# An antibody Fv against a Moraxella plasmid stabilization protein

The surface covered by this antibody Fv was largely helical, with leucines and other nonpolar side chains lying among charged ones. It belonged to a plasmid stabilization protein from Moraxella, possibly just one domain of it. Every binding outcome here was inferred from computed structures, and nothing was measured.

Target sequence: MSTHSVYGVIYTQTAQDDLEQIALFYAQTADLTVVELILGRIDSAVMTLEQMPRRCQAVQFDTKGRDIRKLSIPKTPIIAYFEIIQQTVYILKIEHGKADQRHLFEYL

Starting Fv: VH: QVQLQQSGAELVKPGASVKISCKASGVSRRFTITNWVKQRPGKGLEWIGQILQQYGLTNYNGKFKGKATLTADKSSSTAYMQLSSLSSEDSAVYFCARGDQKNDATDLAYWGQGTSVTVSS VL: DIQMTQTTSSLSASLGDRVTISCRASQDVSKRLNWYQQKPDGTVKLLIYYANKLQSGVPSRFSGSGSGTDYSLTISNLEQEDIATYFCQQYTSNKLTFGGGTKLEIK

In silico complex, binder last:
């Protein structure tokens, strides 16, 4: 019986910059509780890539031979793009959606 | 289980400053807000403000702007509150508190034990 | 600023009683209201969030209700450990405001 591999998960500098921009955007257009919630959802979803990261759909645009995949972040319009190199998942880009996302949060 | 441990009681003179720490242990989260709350005897609970620790983003109760300064050390899961220009009205117990992110609400699910600050003449 | 009023500052009840603690907001808070218990030793615990949602680990004899400006915490089958002060707290507009508290004593 084979065992499942556990992958490292690393935010690239671009992805870290994207997280900060998302934080600043929601801090300005909503509030800090929304920022905490959104960033927490991103990090929780991204950390699931430690297990079976190839379950995620490959992107449909031309990547010049790179196997770039996307992860939809639950309860947000945010998508993380990543690449797997050996035993490491590299988060390459994190894109946020519309400015007003507060209607997506049940009790905020 | 998040547990919040605050620094010990402070006895200080008017005009001084104090810095209270709040260190989290247990389940660690990369992005977290720490709230600060004041309780004077007979006056109930007053919210001072909050800090999103990773990016140092703050939101203050206007009553405490200029009195309280919130900071955080990203590497140690520790939040700080500095109180300046202390007077007798600042004598109180000060709490740190965090929400439970699973609630999708602005709640204070986890509280530190409180730090007593006494300003004596 | 939204003011939170708990008109009853203290009350006494017997073990096994059902008690209700009221909280009124100066304007509509749309269920953005939480309830806390502070024990005599000073420890604080979240009981109810979003008006009527029970926090994990809190006994089911605690319940919350209300909407708009009027909210209540109900404790059924009162137990000795329920000696505490109870606070409501609103969080509309990302400002947190507490009620003045209701001290519960058991006869």
């Amino acid at each position: 019986m084979s065992t499942h591999s556990v992958y490292g998960v690393i935010y690239t500098q671009t992805a870290q910059d994207d997280l900060e921009q998302i934080a600043l955007f929601y801090a300005q257009t909503a509030d800090l509780t929304v920022v905490e919630l959104i960033l927490g959802r991103i990090d929780s979803a991204v950390m699931t890539l430690e297990q079976m990261p190839r379950r995620c759909q490959a992107v449909q645009f031309d990547t010049k031979g790179r196997d770039i995949r996307k992860l939809s972040i639950p309860k947000t319009p945010i998508i993380a793009y990543f690449e797997i190199i050996q035993q490491t998942v590299y988060i390459l880009k994190i894109e946020h959606g519309k400015a007003d996302q507060r209607h997506l949060f049940e009790y905020l | 289980q998040v547990q919040l441990q605050q620094s010990g009681a402070e006895l200080v003179k008017p005009g001084a400053s104090v810095k209270i720490s709040c260190k989290a242990s247990g389940v660690s989260r990369r992005f977290t807000i720490t709230n600060w709350v004041k309780q004077r005897p007979g006056k109930g609970l007053e919210w001072i403000g909050q800090i999103l620790q990773q990016y140092g983003l703050t939101n203050y109760n206007g009553k405490f702007k200029g009195k309280a300064t919130l900071t955080a050390d990203k590497s140690s899961s520790t939040a700080y509150m500095q109180l300046s220009s202390l007077s007798s009205e600042d004598s109180a117990v000060y709490f740190c508190a965090r929400g439970d992110q699973k609630n999708d609400a602005t709640d204070l699910a986890y509280w530190g034990q409180g730090t007593s600050v006494t300003v004596s003449s | 600023d939204i003011q939170m009023t708990q008109t009853t500052s203290s009350l006494s009840a017997s073990l096994g009683d059902r008690v209700t603690i009221s909280c009124r907001a100066s304007q509509d808070v749309s269920k953005r209201l939480n309830w806390y218990q502070q024990k005599p030793d000073g420890t604080v615990k979240l009981l109810i969030y979003y008006a009527n949602k029970l926090q994990s680990g809190v006994p089911s004899r605690f319940s919350g209700s209300g909407s708009g400006t009027d909210y209540s915490l109900t404790i059924s089958n009162l137990e000795q450990e329920d000696i505490a002060t109870y606070f409501c707290q609103q969080y509309t507009s990302n400002k947190l405001t507490f009620g003045g508290g209701t001290k519960l004593e058991i006869k």

Binder residues are marked HC for the heavy chain or LC for the light chain, and unmarked residues are the target's. Numbering is sequential along each chain and follows no antibody scheme. Each mutant was built from, and compared with, the best design so far, called the template.

## HC tyrosine 55 to glutamate

In CDR-H2, HC Tyr55 rested against Glu20, Ala23 and Leu39. With glutamate there, the mutant was a far poorer predicted binder. HC Glu55 still reached Ala23 and Leu39 but not Glu20, and LC Arg32 lost its hydrogen bond to the Leu108 backbone. A partly nonpolar site beside an acid probably suited a broad, neutral ring better than another negative charge.

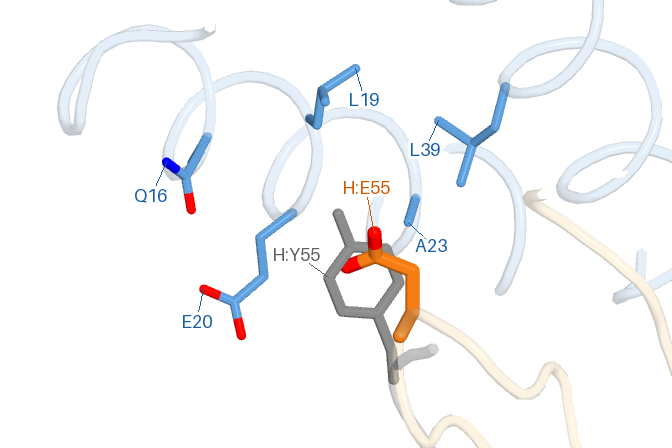
HC tyrosine 55 to glutamate near Glu20, Ala23 and Leu39, with the old side chain gray, the new one orange and target residues blue. Here and below, any dashes link polar atoms that lie close in one sampled model; some don't hold up in repeat predictions, and the text doesn't count them.

## HC phenylalanine 31 to valine and HC leucine 52 to asparagine

HC Phe31, in CDR-H1, lay against Leu39 and Asp43, while HC Leu52, in CDR-H2, met Val35 and Glu36. Replacing both gave a much poorer predicted binder, which could not be placed reliably on the target. Shrinking one hydrophobic side chain and making another polar may have left too little to cover the helix, though their effects could not be separated.

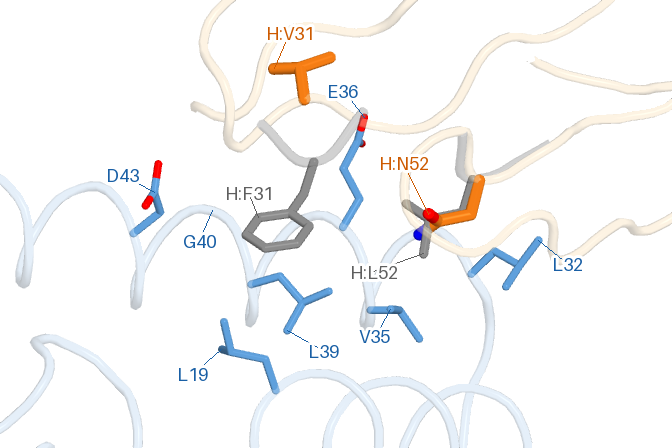
HC phenylalanine 31 to valine and HC leucine 52 to asparagine, overlaid on the template's pose near Val35, Glu36, Leu39 and Asp43.

## HC aspartate 104 to tyrosine and LC tyrosine 49 to isoleucine

HC Asp104, in CDR-H3, touched Leu37, formed a salt bridge with Arg41 and shared a backbone hydrogen bond with Leu108. The framework residue LC Tyr49 leaned on Tyr107. This mutant was a poorer predicted binder. Neither new residue held a lasting contact, although HC Arg29 gained a salt bridge to Glu36. Losing the acid opposite Arg41 was one plausible cause, and losing the aromatic contact another.

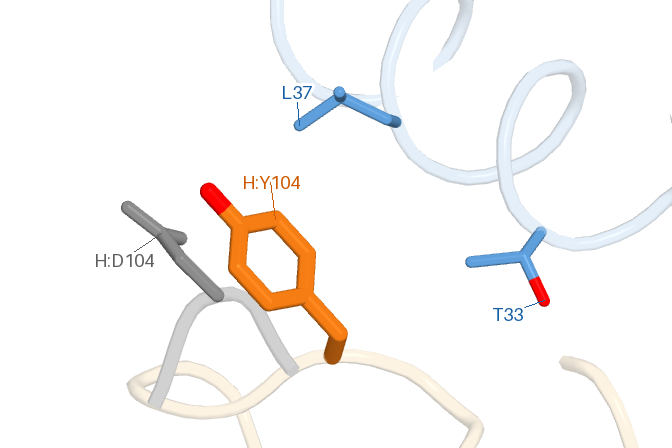
HC aspartate 104 to tyrosine near Thr33 and Leu37, with the template overlaid on the mutant's pose.

## HC leucine 57 to serine

HC Leu57, in CDR-H2, spanned Leu24 and Leu32. Serine made for a poorer predicted binder. It retained Leu32 but lost Leu24, and HC Leu52 parted from Glu36. A small, polar side chain was probably unable to shield both target leucines from water.

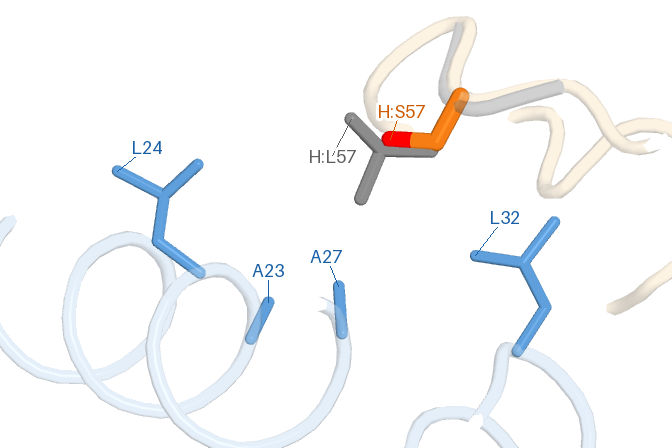
HC leucine 57 to serine beside Leu24 and Leu32.

## HC leucine 52 to phenylalanine and HC tyrosine 55 to serine

HC Leu52 had covered Val35 and Glu36, and HC Tyr55 had covered Glu20, Ala23 and Leu39. The double mutant proved a far poorer predicted binder. HC Phe52 touched only Val35, and HC Ser55 made no consistent contact. Given the glutamate result, removal of the tyrosine ring was a likely contributor, which left the merit of phenylalanine undecided.

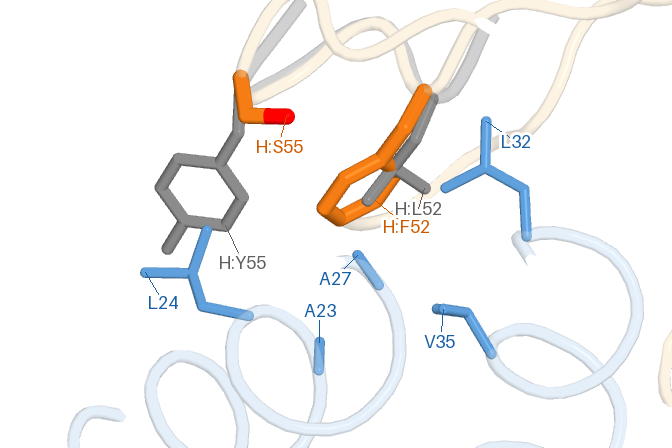
HC leucine 52 to phenylalanine and HC tyrosine 55 to serine near Ala23 and Val35, with the template overlaid on the mutant's pose.

## HC isoleucine 33 to valine

HC Ile33, in CDR-H1, sat against Leu32 and Glu36 and hydrogen-bonded to Glu36 through its backbone. The valine mutant was about as good a predicted binder as the template, which was retained. HC Val33 preserved these interactions, though HC Leu52 lost Glu36 and HC Leu57 lost Leu32. Isoleucine's extra carbon apparently added little.

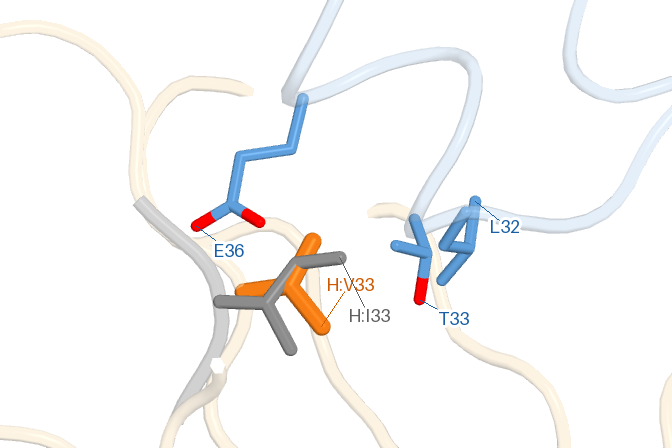
HC isoleucine 33 to valine beside Leu32, Thr33 and Glu36.

## HC leucine 57 to valine

This edit shortened the side chain between Leu24 and Leu32 while keeping it nonpolar. The result was a much poorer predicted binder. HC Val57 reached only Leu32, and the links from HC Leu52 to Glu36 and HC Tyr55 to Leu39 vanished, as did the HC Arg30 salt bridge to Asp43. The position seemed to need length as well as hydrophobicity, and the wider losses may explain why valine fared worse than serine.

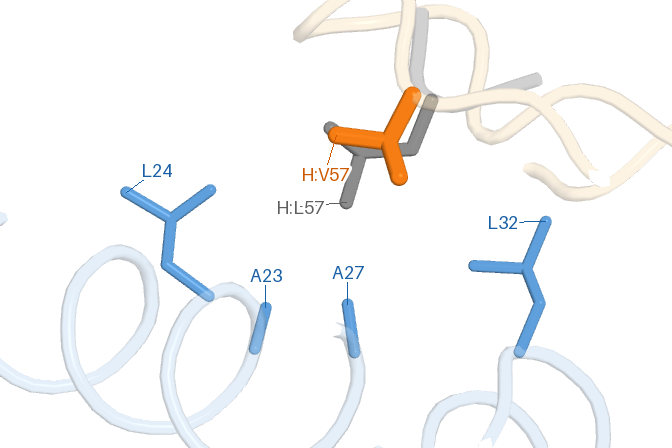
HC leucine 57 to valine near Leu24, Ala27 and Leu32.

## HC phenylalanine 31 to leucine and HC threonine 32 to leucine

HC Phe31 contacted Leu39 and Asp43, whereas its neighbor HC Thr32 only grazed Glu36. Together the leucines produced a far poorer predicted binder. HC Leu31 kept Leu39 alone, HC Leu32 remained marginal, and HC Arg30 came away from Asp43. Either edit could have unsettled this end of CDR-H1.

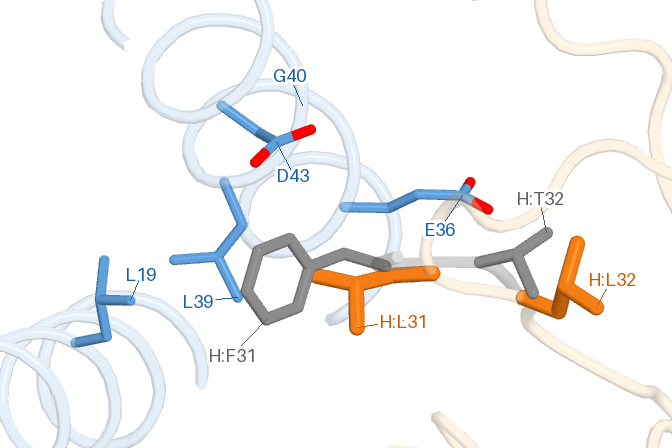
HC phenylalanine 31 to leucine and HC threonine 32 to leucine near Glu36, Leu39 and Asp43.

## HC phenylalanine 31 to leucine and HC glutamine 50 to methionine

The ring facing Leu39 and Asp43 was replaced along with HC Gln50, a CDR-H2 residue touching Leu32. A poorer predicted binder resulted, seated differently on the target. HC Leu31 met Leu19 and Leu39, HC Met50 met Leu32 and Thr33, and HC Asp104 gained a salt bridge to Lys75. These gains apparently did not offset the loss of the HC Arg30 salt bridge and the HC Ile33 backbone bond.

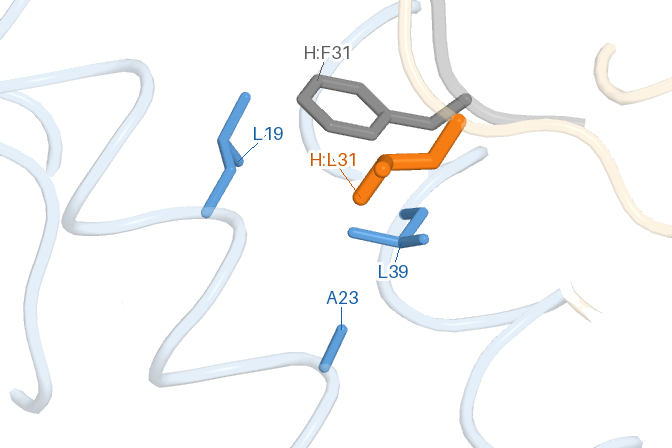
HC phenylalanine 31 to leucine near Leu19 and Leu39, with the template overlaid on the mutant's pose.

## HC arginine 30 to histidine

HC Arg30, in CDR-H1, lay along Tyr11 and Asp43 and paired with the latter's charge. The histidine mutant was a poorer predicted binder. HC His30 found no stable partner, presumably because it was shorter and mostly uncharged at neutral pH.

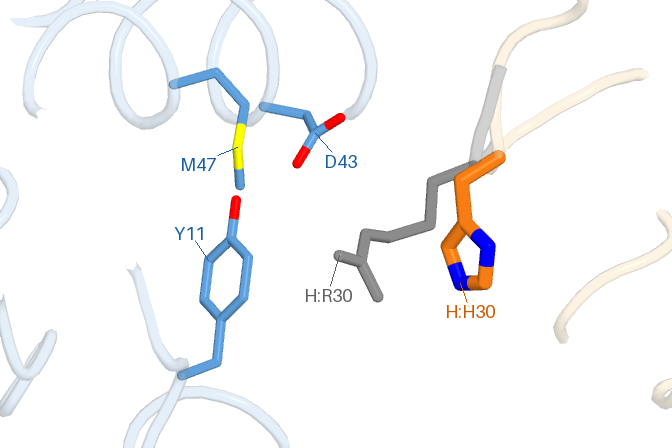
HC arginine 30 to histidine near Tyr11, Asp43 and Met47.

## HC phenylalanine 31 to leucine and HC leucine 57 to valine

These edits trimmed both the contact with Leu39 and Asp43 and the bridge between Leu24 and Leu32. They yielded a far poorer predicted binder. In the altered pose, HC Leu31 touched Glu20 and Leu39, HC Val57 merely brushed Ala27 and Leu32, and HC Arg30 left Tyr11 and Asp43. Valine had been very costly by itself, so the leucine's share was unclear.

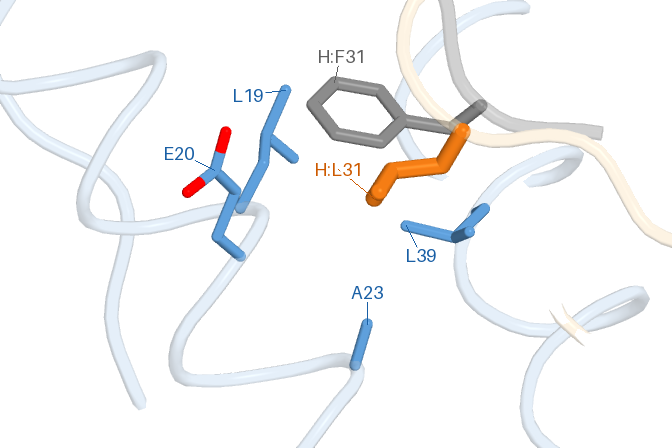
HC phenylalanine 31 to leucine near Glu20 and Leu39, with the template overlaid on the mutant's pose.

## HC phenylalanine 31 to tyrosine

Here a hydroxyl was added to the ring against Leu39 and Asp43. The mutant was neither a clearly better nor a clearly poorer predicted binder, and the template stood. HC Tyr31 held Leu39 but not Asp43, while HC Arg30 lost its close fit against Tyr11 and Asp43 yet kept its salt bridge. An aromatic ring on Leu39 may have been the main requirement.

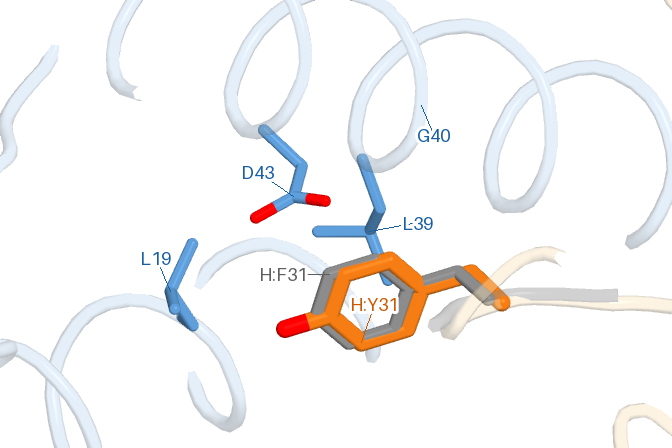
HC phenylalanine 31 to tyrosine beside Leu39, Gly40 and Asp43.

## HC isoleucine 33 to phenylalanine

An aromatic ring replaced the isoleucine against Leu32 and Glu36, and the mutant emerged as a poorer predicted binder. HC Phe33 additionally reached Val35, but the Fv moved, the backbone bond to Glu36 disappeared, and HC Leu52 lost Val35 and Glu36. The ring was probably too bulky for the close approach that a backbone hydrogen bond requires.

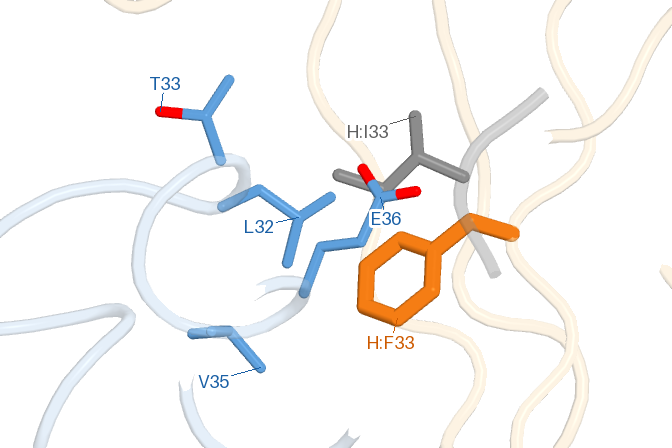
HC isoleucine 33 to phenylalanine near Leu32, Val35 and Glu36.

## HC leucine 57 to glutamate

Putting an acid in place of the leucine between Leu24 and Leu32 gave a poorer predicted binder. HC Glu57 touched only Leu32, which HC Gln50 no longer reached. Like serine and valine, glutamate gave up Leu24, suggesting that the site needed a nonpolar tip able to reach both leucines.

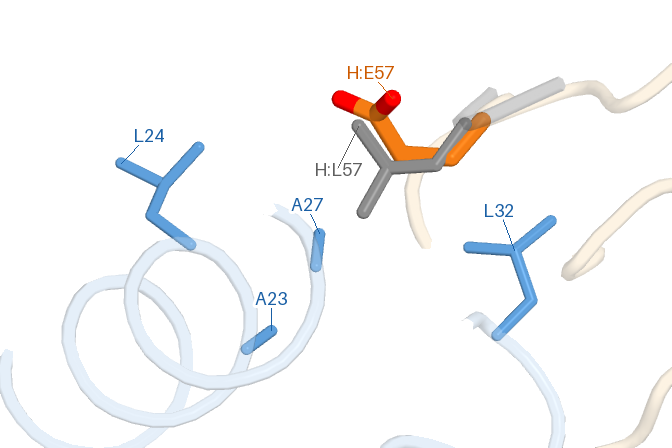
HC leucine 57 to glutamate near Ala23, Leu24 and Leu32.

## HC isoleucine 33 to leucine

This edit moved the branch point of the residue that touched Leu32 and bonded to Glu36. The mutant was a better predicted binder and became the template. HC Leu33 kept the old interactions. HC Asn59 now met Leu32, and HC Gln101 touched Gly40 and hydrogen-bonded to Asp43, while HC Arg30 lost Asp43 and HC Leu52 lost Val35. Leucine's shape may have let the loops settle more favorably without phenylalanine's bulk, but its own contacts did not explain the gain.

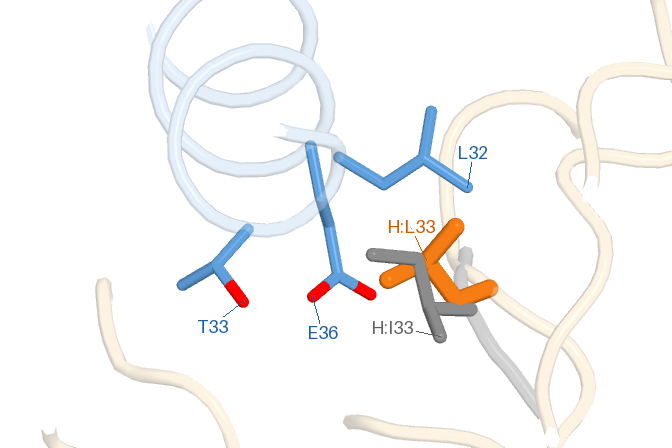
HC isoleucine 33 to leucine beside Leu32, Thr33 and Glu36.

## HC glycine 99 to arginine and HC aspartate 104 to glutamate

In CDR-H3 of the new template, HC Gly99 had no regular target partner, and HC Asp104 formed salt bridges with Arg41 and Lys75. Changing both gave a better predicted binder, and the pair was carried forward.

HC Arg99 lay across Thr33 and Leu37 and formed a salt bridge with Glu36. HC Glu104 kept Arg41, gave up Lys75 and touched Leu37. HC Arg30 regained its bridge to Asp43, while HC Gln101 left Gly40 and Asp43. Long charged side chains plausibly suited this helix by meeting opposite charges while their stems covered nonpolar surface, although neither edit was tested alone.

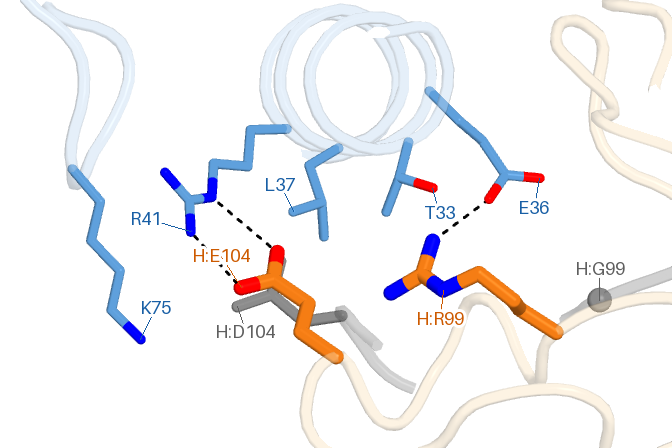
HC glycine 99 to arginine and HC aspartate 104 to glutamate near Thr33, Glu36, Leu37 and Arg41.

## HC leucine 52 to phenylalanine and HC glutamine 54 to glutamate

By now HC Leu52 touched only Glu36, and nearby HC Gln54 had no persistent contact. This mutant was a better predicted binder and took over as the template. HC Phe52 spread across Val35, Glu36 and Leu39, HC Glu54 stayed clear of the target, and HC Arg30 traded Tyr11 and Asp43 for a hydrogen bond to Gln16.

The ring's wider coverage was the likelier cause, though the glutamate could have acted indirectly. Unlike the earlier HC Phe52 mutant, this one retained HC Tyr55 and carried the edits accepted since, so the ring's value may have depended on its surroundings.

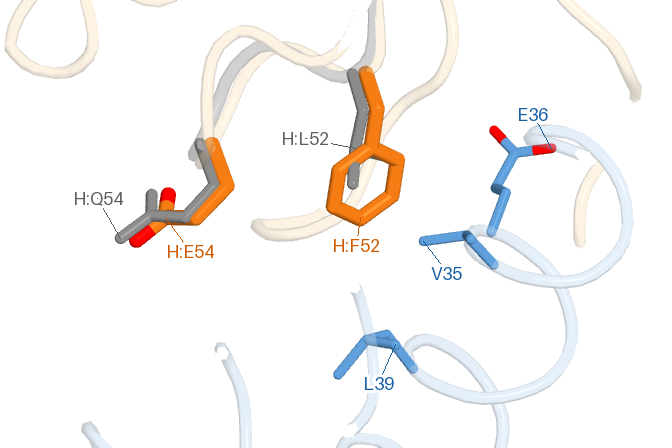
HC leucine 52 to phenylalanine and HC glutamine 54 to glutamate near Val35, Glu36 and Leu39.

## HC leucine 33 to phenylalanine and HC phenylalanine 52 to aspartate

HC Leu33 contacted Leu32, Thr33 and Glu36, with its backbone bond intact, and HC Phe52 covered Val35, Glu36 and Leu39. The mutant was a far poorer predicted binder, with no dependable placement on the target. Phenylalanine at HC position 33 had already been unfavorable, and aspartate probably added to the cost by bringing negative charge toward Glu36 and its nonpolar neighbors.

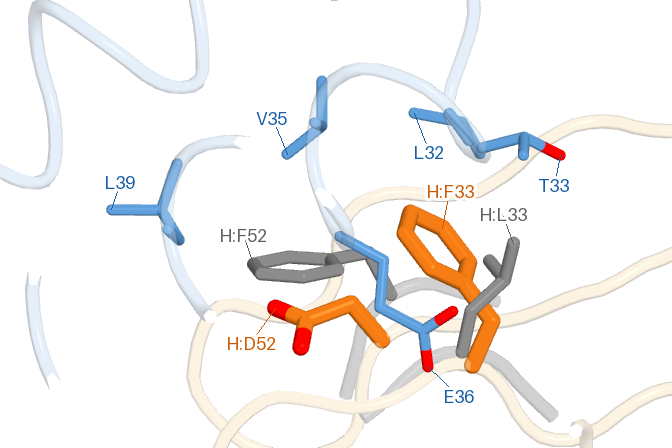
HC leucine 33 to phenylalanine and HC phenylalanine 52 to aspartate, overlaid on the template's pose near Leu32, Val35, Glu36 and Leu39.

## The resulting design

The best design overall carried HC Leu33, HC Phe52, HC Glu54, HC Arg99 and HC Glu104. It was a far better predicted binder than the start, with a confidently modelled interface. The heavy chain dominated, while the light chain's initial contacts with Tyr107 and Leu108 had given way to LC Asn94 against Asp31.

Final Fv: VH: QVQLQQSGAELVKPGASVKISCKASGVSRRFTLTNWVKQRPGKGLEWIGQIFQEYGLTNYNGKFKGKATLTADKSSSTAYMQLSSLSSEDSAVYFCARRDQKNEATDLAYWGQGTSVTVSS VL: DIQMTQTTSSLSASLGDRVTISCRASQDVSKRLNWYQQKPDGTVKLLIYYANKLQSGVPSRFSGSGSGTDYSLTISNLEQEDIATYFCQQYTSNKLTFGGGTKLEIK

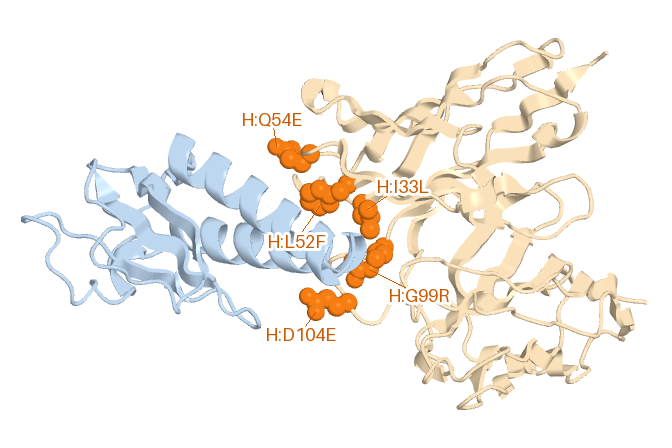
The final complex, with the target pale blue, the binder pale orange and side chains that differ from the start as orange spheres.

## What this target wants from a binder

The predictions favored nonpolar cover for the helical surface. That meant leucine at HC 57 to span Leu24 and Leu32, tyrosine at HC 55 over Leu19, Glu20 and Ala23, and an aromatic ring at HC 31 against Leu39. At HC 33 they preferred leucine, tolerated isoleucine or valine, and appeared to reward the backbone bond to Glu36. Phenylalanine at HC 52 covered Val35 and Leu39, though it succeeded only as part of a paired edit.

Among the charges, they favored HC Arg99 opposite Glu36 together with HC Glu104 opposite Arg41. Arginine was preferred to histidine at HC 30, although its salt bridge to Asp43 was dispensable.

They disfavored short or charged replacements at HC 55 and HC 57 and a bulky ring at HC 33. Mutants with an aliphatic residue at HC 31, a small polar one at HC 52 or tyrosine at HC 104 were also poorer predicted binders, but each carried a second edit, making those warnings less certain.